Substitutions in a nanobody directed at a Pseudomonadota peptidase-domain protein

The target was a Peptidase S24/S26A/S26B/S26C domain-containing protein from Pseudomonadota.

Target sequence: MTEGCAANEPYALRVMGDSMEPEFPDGIVIIVEPGGVLQSGSYVVAMHEGQHIFRQLVIEEGERWLLCPLKEGYPTLEISGSSAIKGVVVQKAGRRRADRKHYY

Starting nanobody (VHH) binder, numbered sequentially along the chain: EVQLVESGGGLVKPGGSLRLSCAASGFTASTRDMFWFRQAPGKEREFVSAIFTDGDTAYADSVKGRFTISRDNAKNSLYLQMNSLRAEDTAVYYCVTQEESKPYHPAYWGQGTLVTVSS

Every structure and binding outcome described here came from computational prediction, and none was measured.

Round 1. In the binder, p.Asp54Gly/p.Ala58Val/p.Gln98Tyr was predicted to disfavor complex formation relative to the starting design, which served as the template. In that design, Asp54 formed a salt bridge with target Arg14, Ala58 lay against target Val29, and Gln98 hydrogen-bonded to the backbone of target Ala12. The variant could not be placed reliably, so loss of the charge pair was only one possible cause.

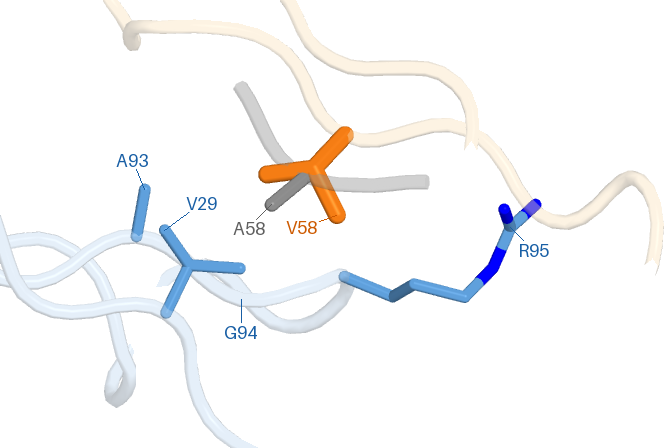
The p.Ala58Val site, with the old side chain in gray, the new one in orange, and target Val29, Ala93, Gly94 and Arg95 in blue. Each close-up shows one of several predicted models, with close polar atoms joined by dashes; a bond that most other predictions lack is treated as absent in the text.

Round 2. Against the template, p.Thr57Tyr/p.Glu99Trp/p.Pro103Tyr gave weaker predicted binding. Binder Thr57 had shared a backbone hydrogen bond with target Arg96 and Pro103 had rested on target Leu13, while Glu99 had no stable partner. Three large aromatic side chains may have been difficult to accommodate together, but no dependable model of the complex emerged.

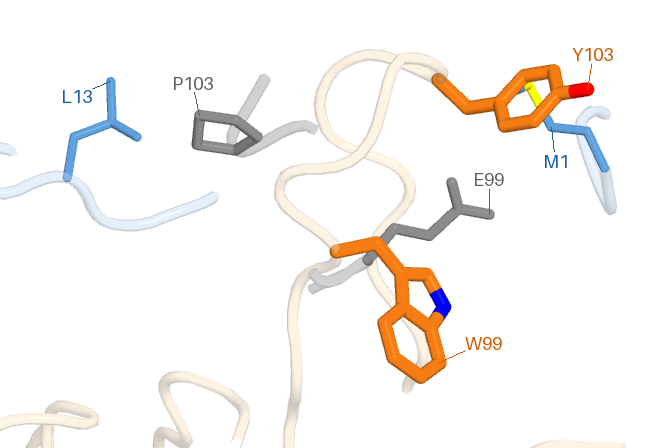
The p.Pro103Tyr/p.Glu99Trp substitutions, superimposed on the template's pose, with target Met1 and Leu13.

Round 3. Taken as a pair, p.Asp54Gly/p.Tyr59Arg appeared to disfavor modelled binding. Binder Asp54 had paired with target Arg14, and Tyr59 had grazed target Ala93 and Gly94. Although the variant's position was uncertain, removing an acid and adding a base plausibly made the binder less suited to this arginine-rich surface.

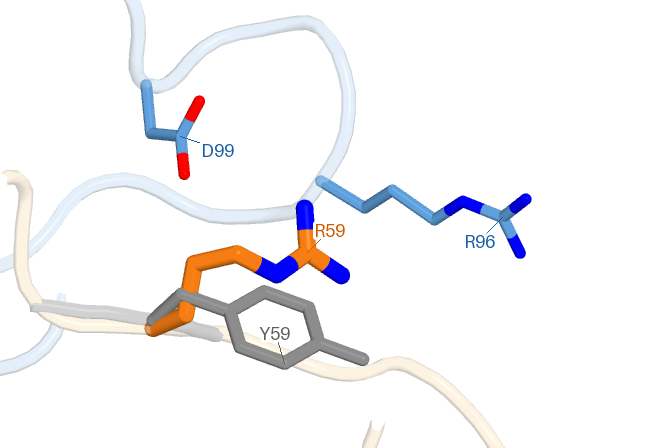
The p.Tyr59Arg substitution, superimposed on the template's pose, with target Arg96 and Asp99.

Round 4. The model indicated that p.Lys102Asp/p.Pro106Tyr likely left complex formation unaffected. Binder position 102, in CDR3, made no persistent contact with either charge. Pro106 had leaned on target Ala6 and Ala7, whereas Tyr106 found no lasting partner, suggesting that this packing was dispensable. The template was retained.

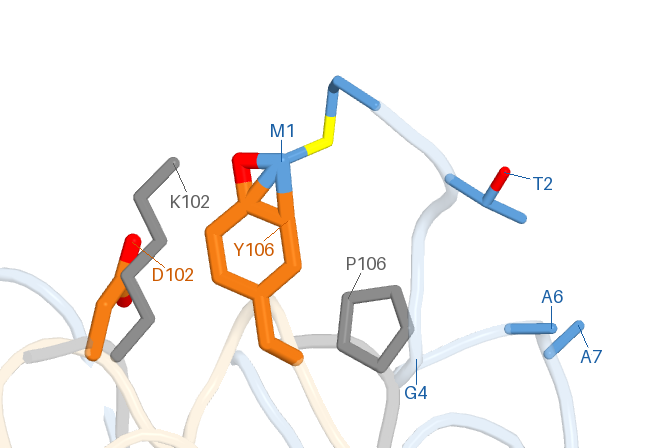
The p.Pro106Tyr/p.Lys102Asp sites with target Met1, Thr2, Gly4, Ala6 and Ala7.

Round 5. Compared with the template, p.Thr57Phe/p.Pro106Thr was equivalent in predicted binding. Binder Phe57 kept the backbone hydrogen bond to target Arg96 and added packing along Arg96, Arg97 and Ala98, while Thr106 only brushed target Ala6. As the binder shifted, its His105 met target Tyr11 and its Tyr104 left target Tyr11 and His52. Gains and losses may have cancelled, and neither substitution was kept.

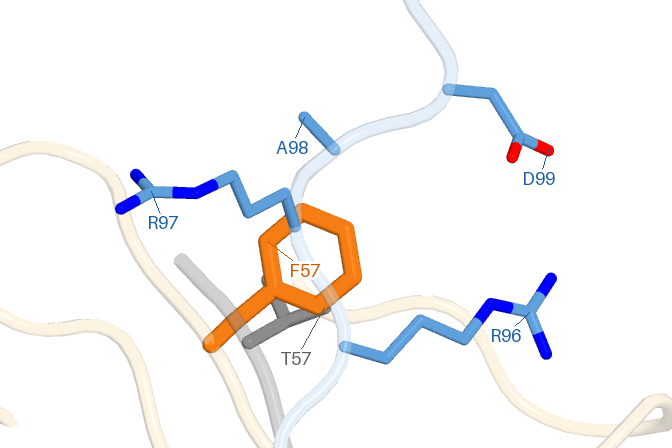
The p.Thr57Phe site with target Arg96, Arg97, Ala98 and Asp99.

Round 6. Taken together, p.Asp56Glu/p.Tyr104Arg appeared to disfavor computed binding. Binder Asp56 had formed salt bridges with both target Arg14 and Arg95. In a shifted pose, the longer Glu56 lay against target Arg95 and Arg97 but bridged only to Arg95, so conserving the charge did not conserve the interactions. Binder Arg104 stayed on target Tyr11 and exchanged His52 for Leu13, which may also have contributed.

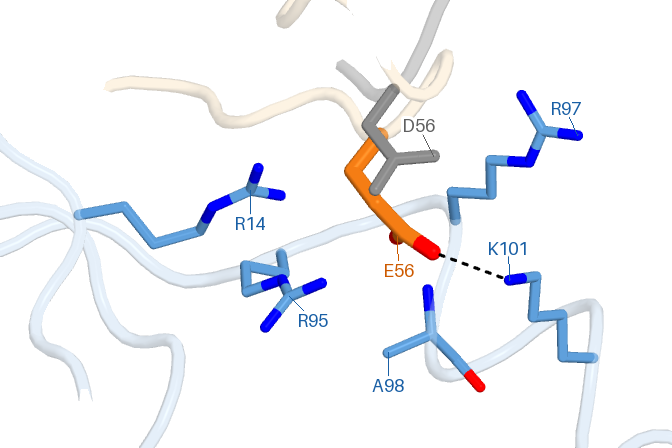
The p.Asp56Glu site with target Arg14, Arg95 and Arg97.

Round 7. The set p.Ala58Glu/p.Pro106Tyr/p.Ala107Gly was predicted to disfavor complex formation strongly. Binder Ala58 had contacted target Val29, Pro106 had contacted target Ala6 and Ala7, and Ala107 had no regular partner. No reliable arrangement was found for the variant. A carboxylate beside the nonpolar valine, or a CDR3 loosened by glycine, might have been responsible.

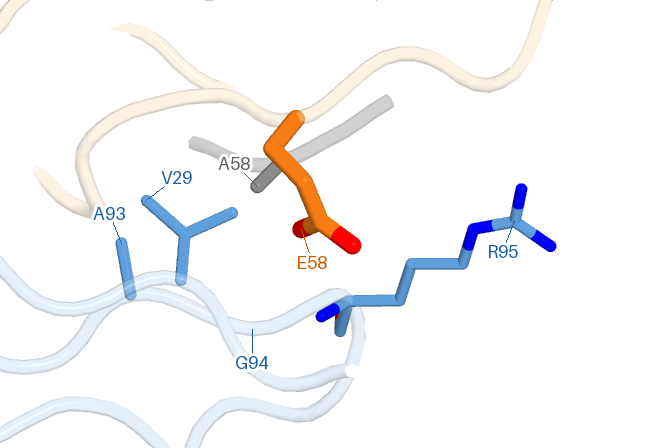
The p.Ala58Glu site with target Val29, Ala93, Gly94 and Arg95.

Round 8. Relative to the template, p.Phe52Asp/p.Gln98Ile gave far weaker predicted binding. The ring of binder Phe52 had covered target Arg14 and Val29, and Gln98 had bonded to the backbone of target Ala12. An aromatic face suits both a guanidinium group and an aliphatic side chain, and aspartate offers no comparable surface. This explanation remained tentative because the variant had no trustworthy pose.

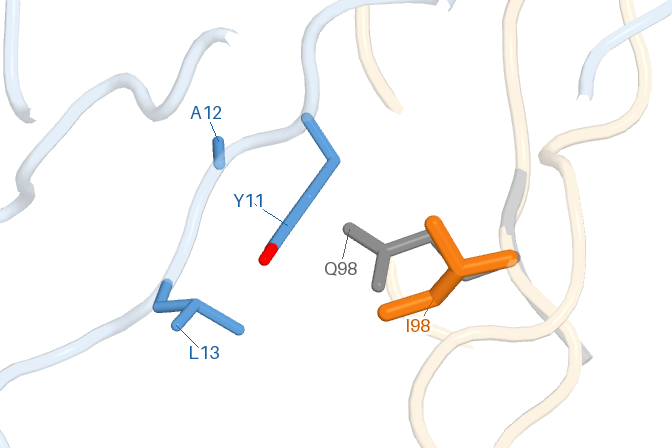
The p.Gln98Ile substitution, superimposed on the template's pose, with target Tyr11, Ala12 and Leu13.

Round 9. As a group, p.Phe52Arg/p.Asp56Arg/p.Tyr104Trp appeared to disfavor modelled binding severely. Binder Phe52 and Asp56 had both engaged target Arg14, while Tyr104 had sat against target Tyr11 and His52. The new contacts could not be established, but two arginines facing target Arg14 and Arg95 probably replaced packing and attraction with repulsion.

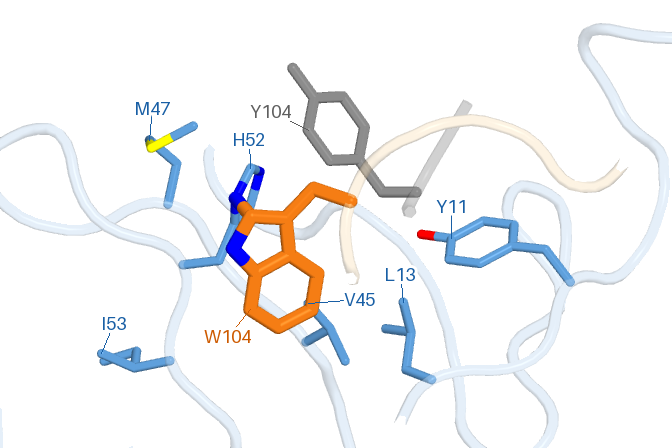
The p.Tyr104Trp site with target Tyr11, Leu13, Met47 and His52.

Round 10. By prediction, p.Pro103Leu/p.Tyr104Phe/p.Ala107Leu likely disfavored complex formation. Binder residue 103 moved from target Leu13 to His52, Phe104 added target Val45 and Lys86 to the tyrosine's contacts, and Leu107 reached target Tyr11. Binder Trp109 gained a hydrogen bond to target Glu9 but left Pro10, and binder Gln98 lost its bond to target Ala12. The added hydrophobic contact apparently did not compensate for the rearrangement.

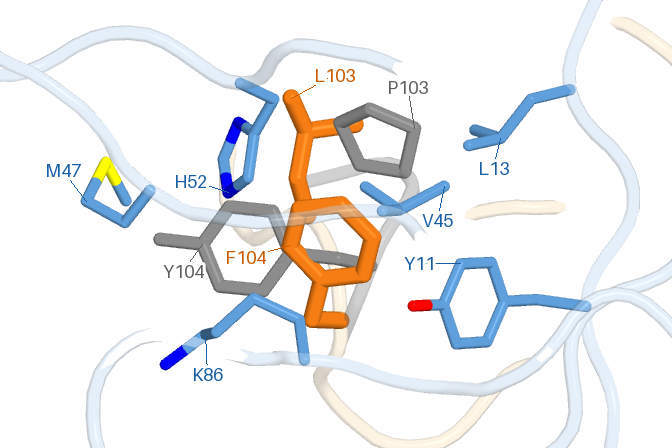
The p.Tyr104Phe/p.Pro103Leu sites with target Tyr11, Leu13, Val45, His52 and Lys86.

Round 11. Against the template, p.Ala29Val/p.Phe35Ile gave stronger predicted binding. In the binder's CDR1, residue 29 had no sustained target contact before or after, and Ile35 only skimmed target Ala12, on which Phe35 had rested. The contacts did not explain the improvement. Both substitutions were carried forward in the new template.

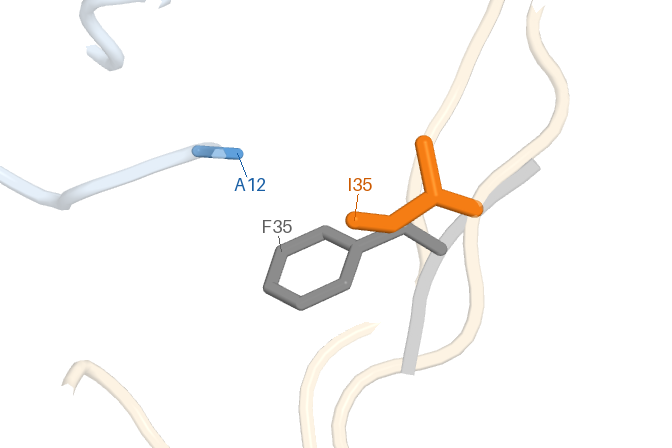
The p.Phe35Ile site with target Ala12.

Round 12. Taken together, p.Ala58Gln/p.Pro103Gly/p.His105Tyr appeared neutral for computed binding. Binder Gln58 stayed on target Val29. In the current template, Pro103 contacted target Tyr11, Leu13 and His52; Tyr105 took over that patch, which His105 had not engaged, while Gly103 made a backbone hydrogen bond with target His52. The binder shifted, gaining framework contacts with target Val29, Gln91 and Arg97 as its Asp56 lost some contacts with target Arg95, Arg97 and Ala98. The exchange seemed balanced, and the template stood.

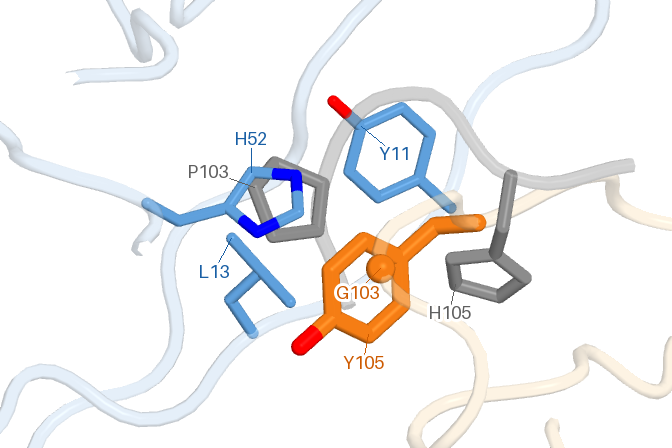
The p.Pro103Gly/p.His105Tyr sites with target Tyr11, Leu13 and His52, the template superimposed on the new pose.

Round 13. The pair p.Gln98Asn/p.Pro103Gly was predicted to disfavor complex formation. Binder Asn98 preserved the bond to target Ala12, but Gly103 gave up the proline's packing and scarcely reached target His52. The repositioned binder gained contacts through Ile35 and Tyr104, yet lost hydrogen bonds from Phe47 to target Gln91 and from Asp56 to target Ala98. Glycine may have been costlier here because no Tyr105 covered the vacated patch.

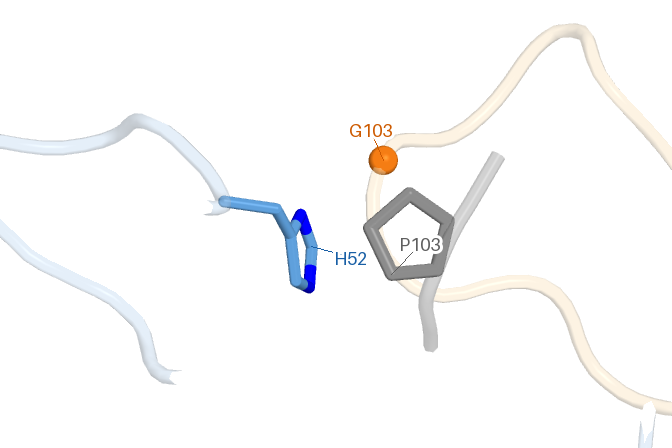
The p.Pro103Gly site with target His52, the template superimposed on the new pose.

Round 14. Compared with the template, p.Asp56Gly/p.Tyr59Thr/p.Tyr104Lys was weaker in predicted binding. Binder Gly56 lacked the salt bridges to target Arg14 and Arg95, and neighbouring Thr57 lost its backbone bond to target Arg96. Binder residue 59 remained marginal, while Lys104 settled on target His52, which Tyr104 had only grazed in this template. Removal of the carboxylate seemed the likeliest cause.

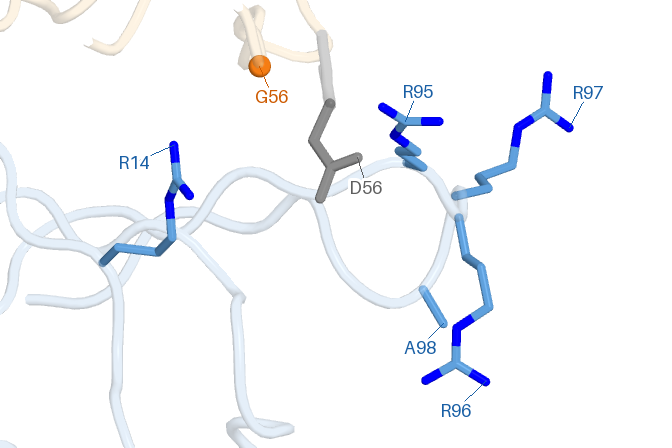
The p.Asp56Gly site with target Arg14, Arg95, Arg96, Arg97 and Ala98.

Round 15. As a pair, p.Asp56Lys/p.Ala58Ser appeared to disfavor modelled binding. Binder Lys56 lost both salt bridges and made only glancing contact with target Arg14, and Ser58 sat more loosely on target Val29 than alanine had. The pose moved, breaking backbone hydrogen bonds with target Gln91 and Arg96. The result was again consistent with a preference for aspartate at binder position 56.

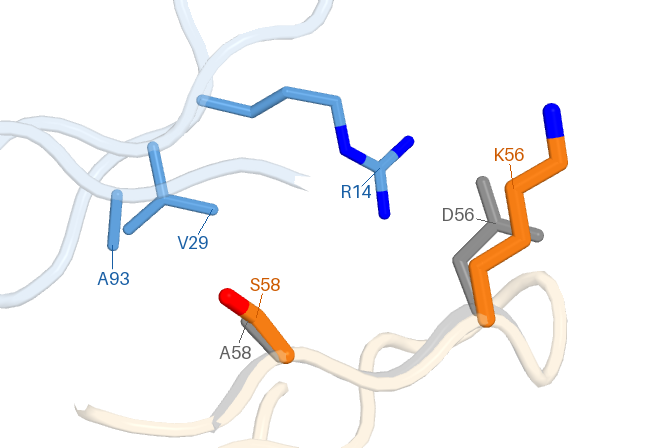
The p.Asp56Lys/p.Ala58Ser sites with target Arg14, Val29 and Ala93, the template superimposed on the new pose.

Round 16. The set p.Phe52Gln/p.Gln98Asn/p.Lys102Leu was computed to disfavor complex formation strongly. Binder Phe52 had covered target Arg14 and Val29, Gln98 had bonded to target Ala12, and Lys102 had brushed target Tyr11 and Leu13. The variant could not be positioned with confidence. As in rounds 8 and 9, a large decline accompanied replacement of Phe52, implicating the ring without isolating its effect.

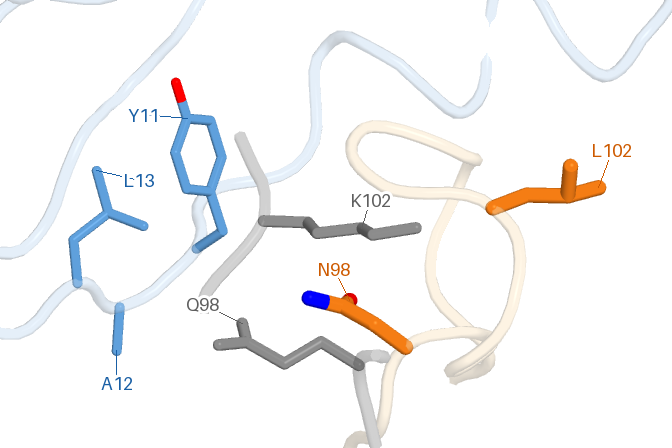
The p.Gln98Asn/p.Lys102Leu substitutions, superimposed on the template's pose, with target Tyr11, Ala12 and Leu13.

Round 17. Relative to the template, p.Thr53Ser/p.His105Tyr/p.Pro106Tyr gave stronger predicted binding. None of the replaced binder residues had a stable target contact, nor did Ser53 or Tyr106. Tyr105, however, lay against target Tyr11, Leu13 and His52, and the retained Pro103 gained a backbone hydrogen bond with target His52. The larger ring plausibly suited this aromatic and aliphatic patch. All three substitutions entered the template.

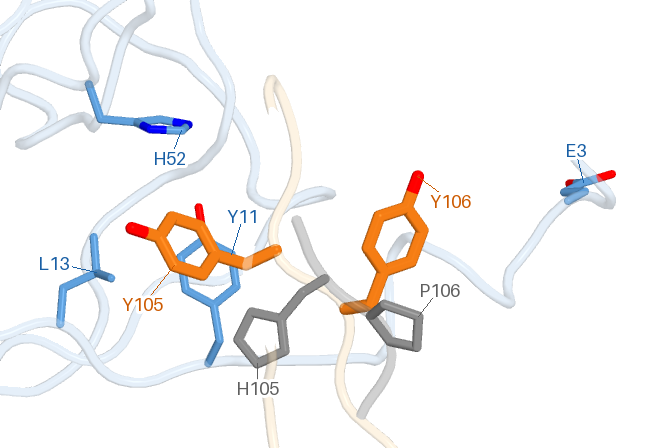
The p.His105Tyr/p.Pro106Tyr sites with target Glu3, Tyr11, Leu13 and His52.

Round 18. Taken together, p.Thr57Ile/p.Ala58Arg/p.Gln98Thr appeared to favor computed binding. Binder Arg58 kept the contact with target Val29, extended along Gly94 and Arg96, and hydrogen-bonded to the backbones of target Gly27 and Gly94. In the shifted pose, binder Ile57 lacked the bond to target Arg96, Thr98 traded the bond to target Ala12 for packing against target Tyr11, and Asp56 lost its bridge to target Arg95. Arginine's reach and hydrogen-bond donors may have outweighed these losses and the like charges of nearby target Arg14 and Arg96. The set was kept.

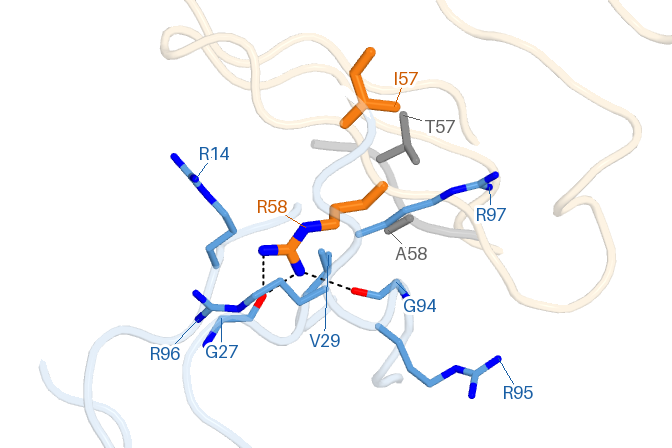
The p.Ala58Arg/p.Thr57Ile sites with target Arg14, Gly27, Val29, Gly94 and Arg96.

The best design overall combined the substitutions of rounds 11, 17 and 18. Its interface was modelled with confidence, and its predicted binding was far better than that of the starting nanobody.

Final sequence: EVQLVESGGGLVKPGGSLRLSCAASGFTVSTRDMIWFRQAPGKEREFVSAIFSDGDIRYADSVKGRFTISRDNAKNSLYLQMNSLRAEDTAVYYCVTTEESKPYYYAYWGQGTLVTVSS

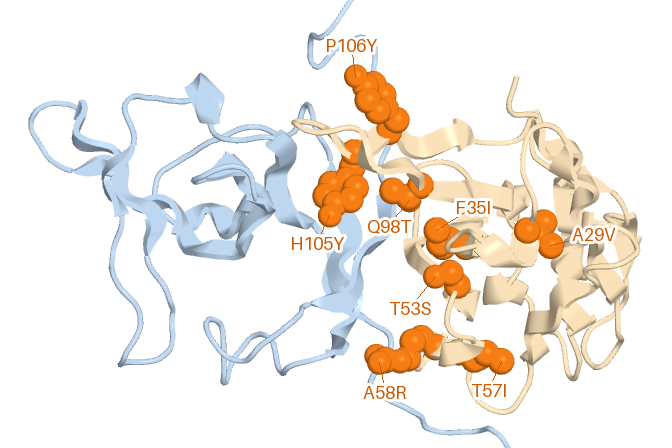
The whole final complex, with the target in pale blue, the binder in pale orange, and side chains that differ from the start as orange spheres.

Because no substitution was tested alone, the target's preferences could only be inferred. In the binder's CDR2, the predictions favored an aromatic Phe52 over target Arg14 and Val29, short acidic side chains at 54 and 56 paired with target Arg14, and a long hydrogen-bond donor, arginine, at 58. In CDR3 they favored Tyr105 on target Tyr11, Leu13 and His52, supported by Pro103, with a compact threonine at 98. The unchanged framework also carried part of the interface: binder Phe37 and Phe47 covered target Ile31, while binder Arg45 and Trp109 engaged target Glu9 and Pro10.

The predictions disfavored binders that replaced Phe52, Asp54 or Asp56, even with glutamate at 56, as well as those that placed an acid at 58, replaced Tyr104, or removed Pro103 without supplying Tyr105. Added hydrophobic bulk was no guarantee of improvement. The favored binder surrounded target Arg14 with a ring and two aspartates, and covered the patch around target Tyr11 with a tyrosine.